The target is a MarR-family transcriptional regulator from Aureimonas, or possibly one domain of it. The site combines helical surface, short strands and the loops beside them.

Target sequence: MQAYLKHPILIGAAMSSNLSETHAAFADTLAQAGRRLRTAFDARVSQRGLTFGRARALRILRDGRLRTQTELAAEMVLESATLVRLLDGMVRLGLVERIEVPGDRRARHVALTPHGVAEANEVSRIATELRSDILADVPERDLDVALGVLRTVCQRLDEVCRDAR

The starting design is an 88-residue minibinder: DDDEVEAALRRAAAEHGLEDVPLTLYFRPADPSRRAVAAPAPSLDEAIRLARRWAREERRRRGPRRPLEFALMGPGTGVYALVEVPVR

On the target, the site takes in a helix end and loop (L61 to L66), a strand and loop (E97 to P102), strand residue A111, and a helical face (P114, V117, N121). All structures and outcomes here are a structural model's predictions, plausible but untested by experiment. Each step edits the current lead, initially the starting design, and is compared with it.

## Step 1: R35->H and V79->F

Is the variant with R35->H and V79->F expected to bind more or less avidly than the current lead?

Prediction: Less avidly.

The binder's loop residue R35 lies near the like-charged target R108, while binder V79, in strand 4, makes no lasting contact. Histidine should ease the repulsion, yet the variant cannot be placed reliably on the target. Either edit could be responsible.

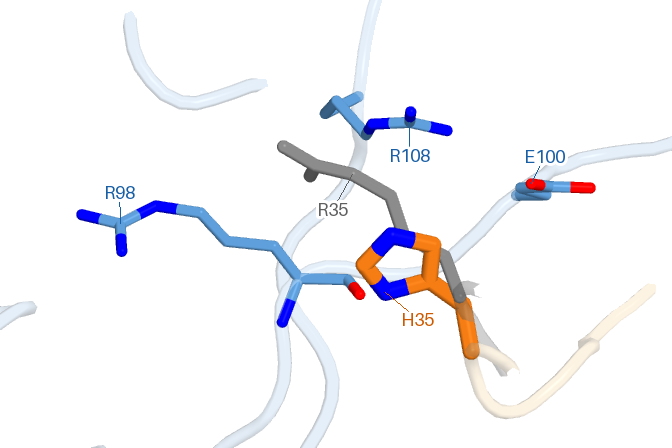
R35->H near target R98, E100 and R108, with the old side chain gray, the new one orange and target residues blue. These views use one predicted model apiece and draw its polar contacts as dashes; the description keeps to bonds found in a majority of the models.

## Step 2: T77->R and Y80->P

Do T77->R and Y80->P improve recognition of the target?

Prediction: No, recognition worsens.

The binder's loop residue T77 grazes target V117, and its Y80, in strand 4, rests against target P114. The variant has no dependable binding position. Proline removes the aromatic ring and suits strands poorly, a plausible cause, though the arginine may contribute.

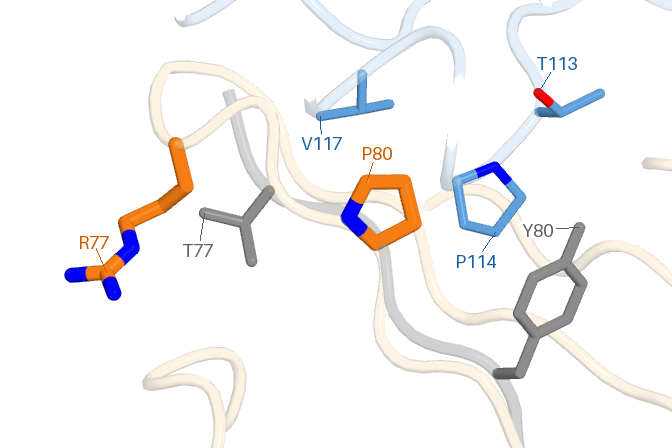
Y80->P and T77->R laid onto the earlier design's pose, near target T113, P114 and V117.

## Step 3: Y80->L

Does Y80->L improve binding to the target?

Prediction: Yes.

Tyrosine lies against target P114, whereas leucine reaches V117 as well. A branched, nonpolar side chain seems to suit this hydrophobic helical face. Binder Y26 loses its hydrogen bond to target E97 and meets A111, while binder M73 leaves target P114 and gains R62 and G64. The variant becomes the current lead.

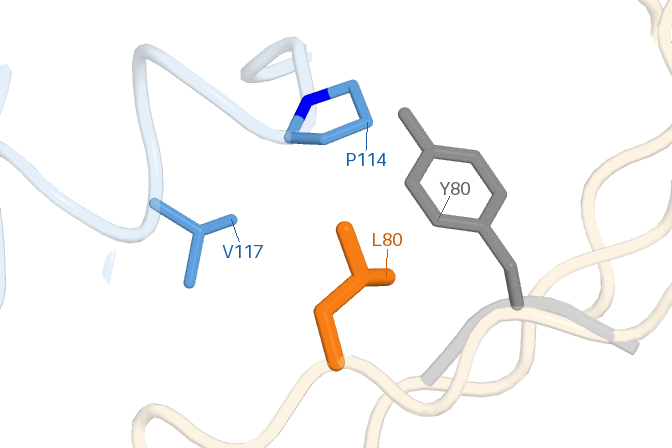
Y80->L beside target P114 and V117, with the old binder laid onto the new pose.

## Step 4: A38->R

What happens to predicted affinity when A38->R is introduced?

Prediction: Affinity falls sharply.

Binder A38, in strand 2, nestles against target L66 and pairs its backbone with target E100. Arginine instead forms a salt bridge with target E97 and a hydrogen bond to the L112 backbone. The binder shifts, and its T24 loses hold of target G64 and L66. The new polar contacts apparently cannot repay the loss of a close fit.

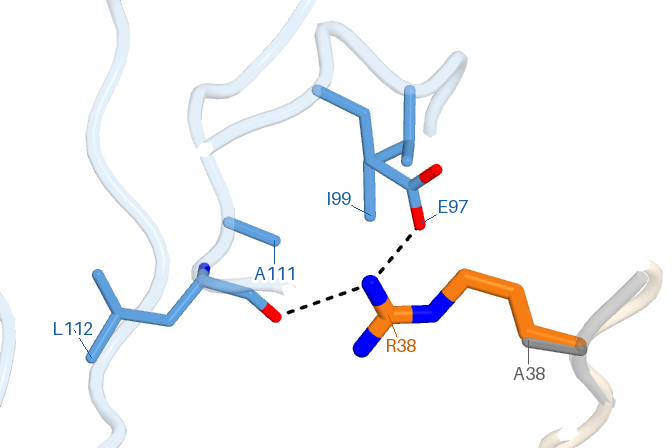
A38->R near target E97, I99, A111 and L112, with the old binder laid onto the new pose.

## Step 5: A38->S and M73->I

Could you judge whether A38->S and M73->I make a better or a worse binder?

Prediction: A much worse binder.

No trustworthy arrangement emerges. Serine puts a hydroxyl where alanine meets the nonpolar target L66. In binder strand 3, isoleucine replaces a longer, more flexible methionine that spans target R62, G64 and V117. Either could spoil the fit.

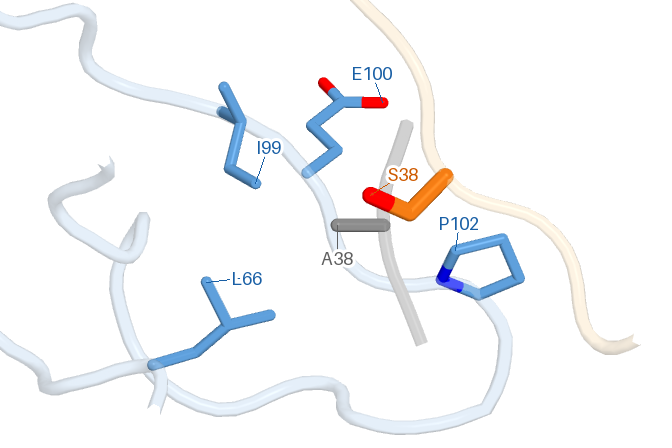
A38->S among target L66, I99, E100 and P102.

## Step 6: R28->H and A38->L

With R28->H and A38->L, is the design expected to bind more or less avidly?

Prediction: Far less avidly.

Binder R28, in strand 1, forms a salt bridge with target E97, which the shorter, mostly neutral histidine is unlikely to keep. Leucine may crowd the backbone pairing with target E100. The complex is too uncertain to show which matters more.

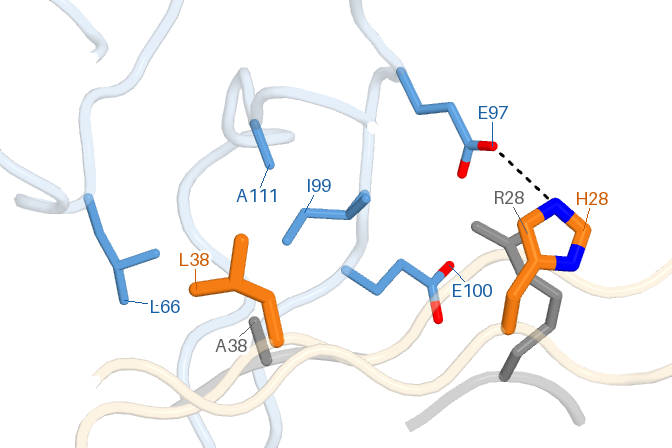
A38->L and R28->H near target L66, E97, I99, E100 and A111.

## Step 7: V79->L

Does V79->L confer improved recognition of the target?

Prediction: No, recognition worsens greatly.

Neither residue at this strand 4 position keeps contact with the target. Even so, binder M73 loses target R62 and V117, and binder Y26 swings from target A111 back to E97. The effect looks indirect: valine favors strands and may help shape the sheet that presents these side chains.

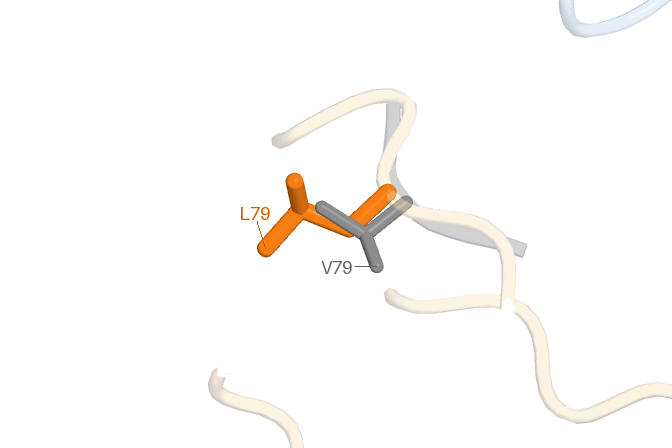
V79->L, with no target residue close enough to be drawn.

## Step 8: R28->A and T77->R

Do R28->A and T77->R improve binding?

Prediction: No, they make it much worse.

Alanine cannot form the salt bridge to target E97. Binder T77 now brushes target R62, so an arginine there could bring like charges together. The variant finds no convincing position, leaving both explanations open.

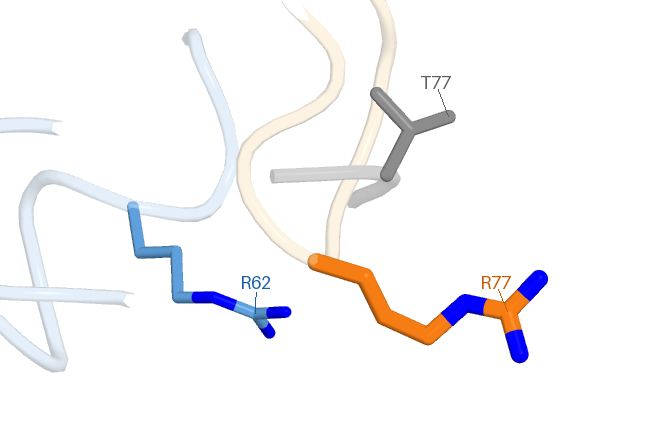
T77->R laid onto the earlier design's pose, near target R62.

## Step 9: R35->E and G76->V

How does predicted affinity respond to R35->E and G76->V?

Prediction: Affinity drops steeply.

Binder R35 lightly touches target R98, I99 and E100, and the binder's loop residue G76 hydrogen-bonds, backbone to backbone, with target D63. The variant cannot be placed with confidence. Glutamate may be repelled by E100, or valine may forbid a loop shape that glycine allows.

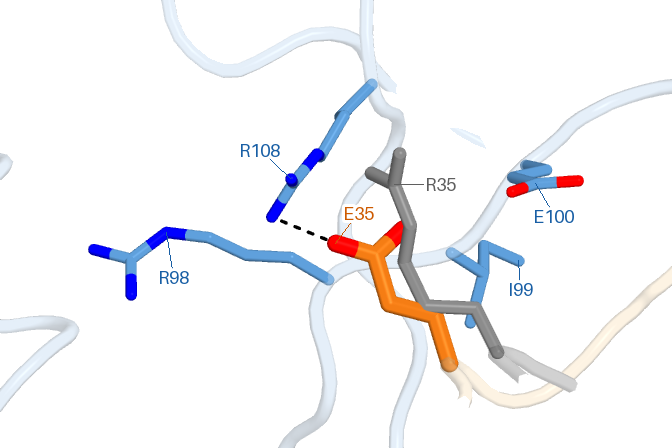
R35->E near target R98, I99, E100 and R108.

## Step 10: L80->A and L82->F

Would you expect L80->A and L82->F to give a better or a worse binder?

Prediction: A worse binder.

Both leucines sit in binder strand 4 and touch target P114. Alanine 80 keeps only target V117, while phenylalanine 82 covers P114 and V117. Binder M73 also loses target R62, and binder Y26 trades target A111 for E97. Moving bulk along the strand seems not to reproduce the fit, although the edits cannot be judged separately.

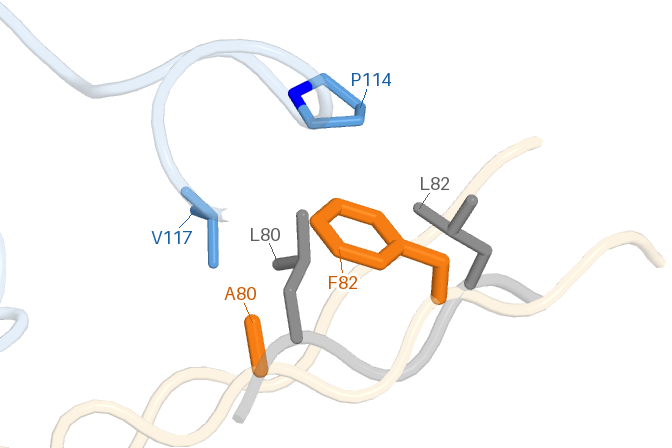
L80->A and L82->F against target P114 and V117.

## Step 11: V37->A and L80->K

May I ask whether V37->A and L80->K should make the design bind more or less avidly?

Prediction: Much less avidly.

Binder V37, in strand 2, leans on target P102, and alanine offers less surface. Lysine brings a charge to the hydrophobic patch of target P114 and V117. Both plausibly weaken nonpolar contact, and no reliable complex results.

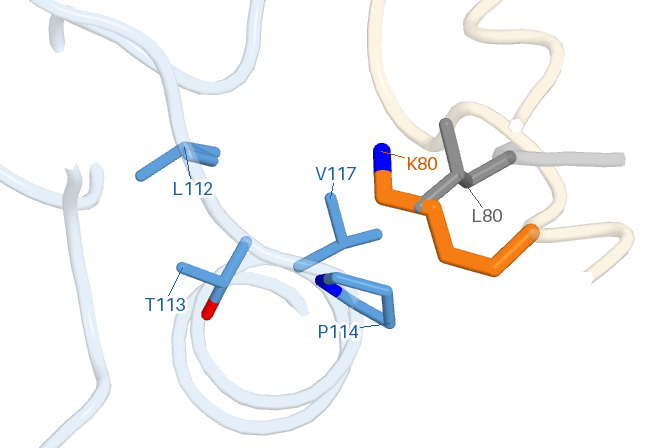
L80->K near target L112, T113, P114 and V117.

## Step 12: R28->S and P40->V

Is recognition improved by R28->S and P40->V?

Prediction: No, it is far poorer.

Serine lacks the charge and reach to bridge to target E97. Valine replaces a rigid proline in binder strand 2 that skims target L66. The variant's position is unresolved, and the lost salt bridge is a likely but unproven cause.

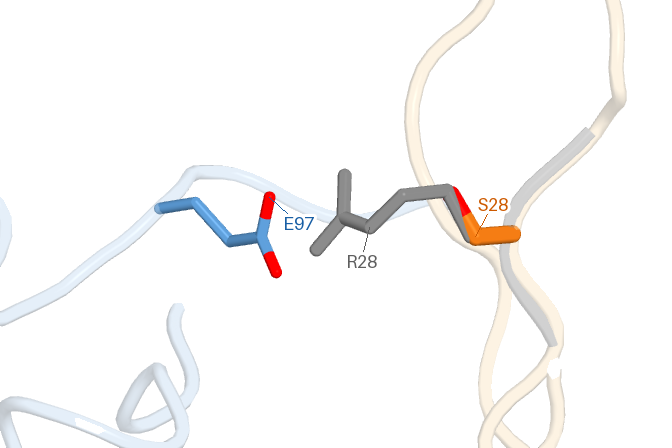
R28->S laid onto the earlier design's pose, opposite target E97.

## Step 13: R28->A and A36->G

Does binding improve with R28->A and A36->G?

Prediction: No, it becomes far worse.

The binder's loop residue A36 pairs its backbone with target E100. Glycine could do so too, but adds flexibility, and alanine 28 gives up the link to target E97. Again no credible complex forms. Every variant lacking R28 has fared badly, though each carries a second edit.

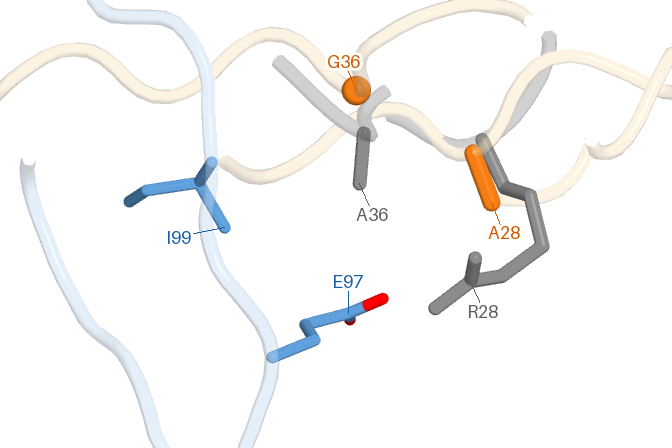
R28->A and A36->G laid onto the earlier design's pose, near target E97 and I99.

## Step 14: G76->K

What does G76->K do to predicted affinity?

Prediction: Affinity falls a long way.

Lysine might seem a good partner for the acidic target D63, but it hardly reaches it, and glycine's backbone hydrogen bond disappears. Binder M73 also loses target R62 and G64. Together with step 9, this suggests the loop needs glycine's compactness or backbone freedom.

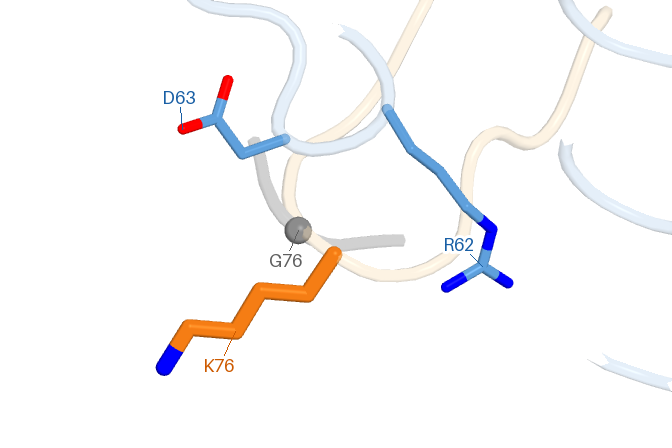
G76->K beside target R62 and D63.

## Step 15: W54->I and M73->Q

Could I trouble you to assess whether W54->I and M73->Q make a better or a worse binder?

Prediction: A far worse binder.

Binder W54, in helix 2, lies against target P102, a contact the smaller isoleucine loses. Glutamine 73 keeps target G64 but lets go of R62 and V117. Both edits remove hydrophobic contact and may share the cost.

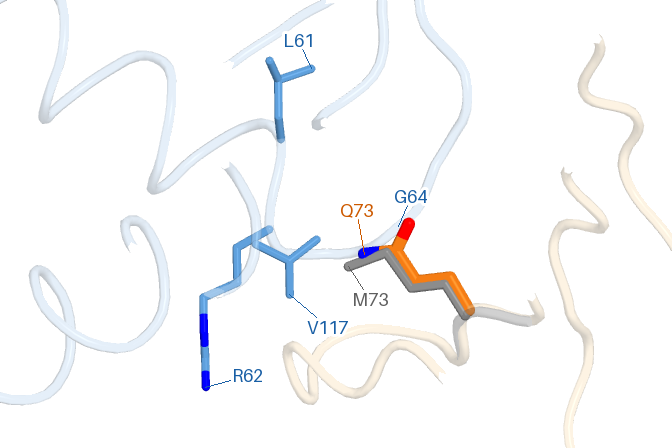
M73->Q near target L61, R62, G64 and V117.

## Step 16: P40->D

Is the P40->D variant expected to bind more or less avidly than the current lead?

Prediction: Less avidly.

Aspartate presses more closely on target L66 than proline does. That closeness probably brings little benefit, since it sets a charge against a nonpolar side chain. Proline's rigidity may also be missed.

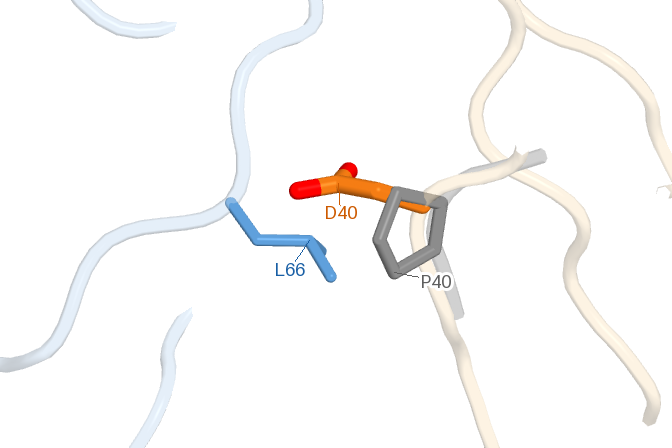
P40->D next to target L66.

## Step 17: G63->D

Does G63->D confer better recognition?

Prediction: No; recognition is essentially unaffected.

This binder loop position has no lasting contact with the target as either glycine or aspartate, which fits the neutral result. The edit is not carried forward.

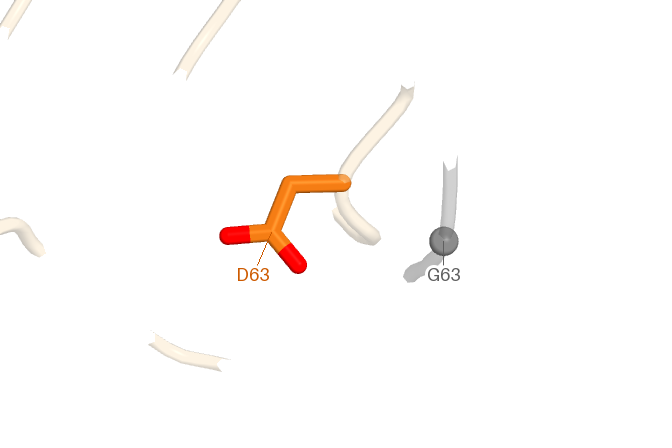
G63->D, with no target residue near enough to be drawn.

## Step 18: D45->E and P75->W

Do D45->E and P75->W improve binding to the target?

Prediction: Yes, greatly.

Binder position 45, in helix 2, makes no steady target contact before or after. In the binder's loop, P75 only grazes target D63, whereas tryptophan lies against target G64 and R65. Its broad ring suits the exposed backbone of a glycine and the long side chain of an arginine. It probably supplies the gain, though neither edit is tried alone. Both are carried forward.

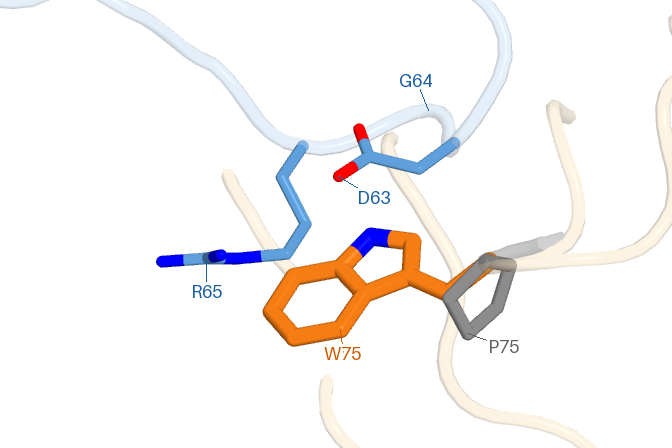
P75->W beside target D63, G64 and R65.

## What this target wants

The best design overall carries Y80->L, D45->E and P75->W. It is predicted to bind far better than the start, with a confidently modelled interface.

Final sequence: DDDEVEAALRRAAAEHGLEDVPLTLYFRPADPSRRAVAAPAPSLEEAIRLARRWAREERRRRGPRRPLEFALMGWGTGVLALVEVPVR

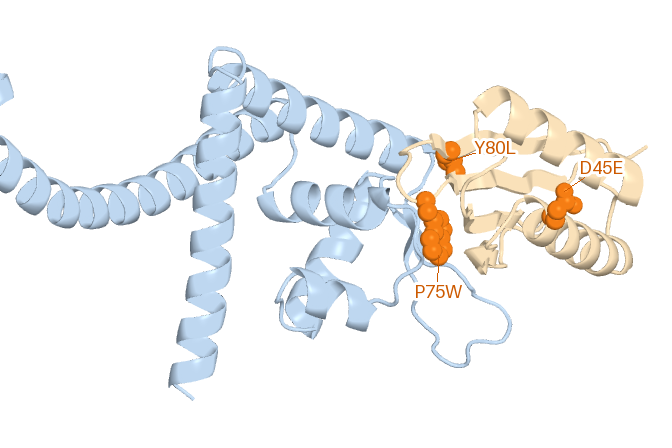
The final complex, with the target pale blue, the binder pale orange and side chains that differ from the start as orange spheres.

The predictions favor a close, largely nonpolar fit held in register by backbone hydrogen bonds. Binder A36 and A38 pair with target E100, and position 38 appears to need a small nonpolar side chain beside target L66. Binder T24 and G76 hydrogen-bond to the backbones of target G64 and D63, and binder G78 to target N121. Glycine is the preferred residue at 76.

Around these bonds, the predictions favor leucine at binder position 80 for target P114 and V117, methionine at 73 for target R62, G64 and V117, and probably tryptophan at 75 for target G64 and R65. Binder V37 and W54 cover target P102, binder Y26 meets target A111, and binder R28 supplies a positive partner for target E97. Support for several of these choices comes only from paired edits.

The predictions argue against bulk at binder positions 38 and 76, charges beside the target's nonpolar patches, and giving up R28. They also favor keeping binder V79, which matters despite lying away from the target, and they caution against a new salt bridge that comes at the price of shifting the whole binder.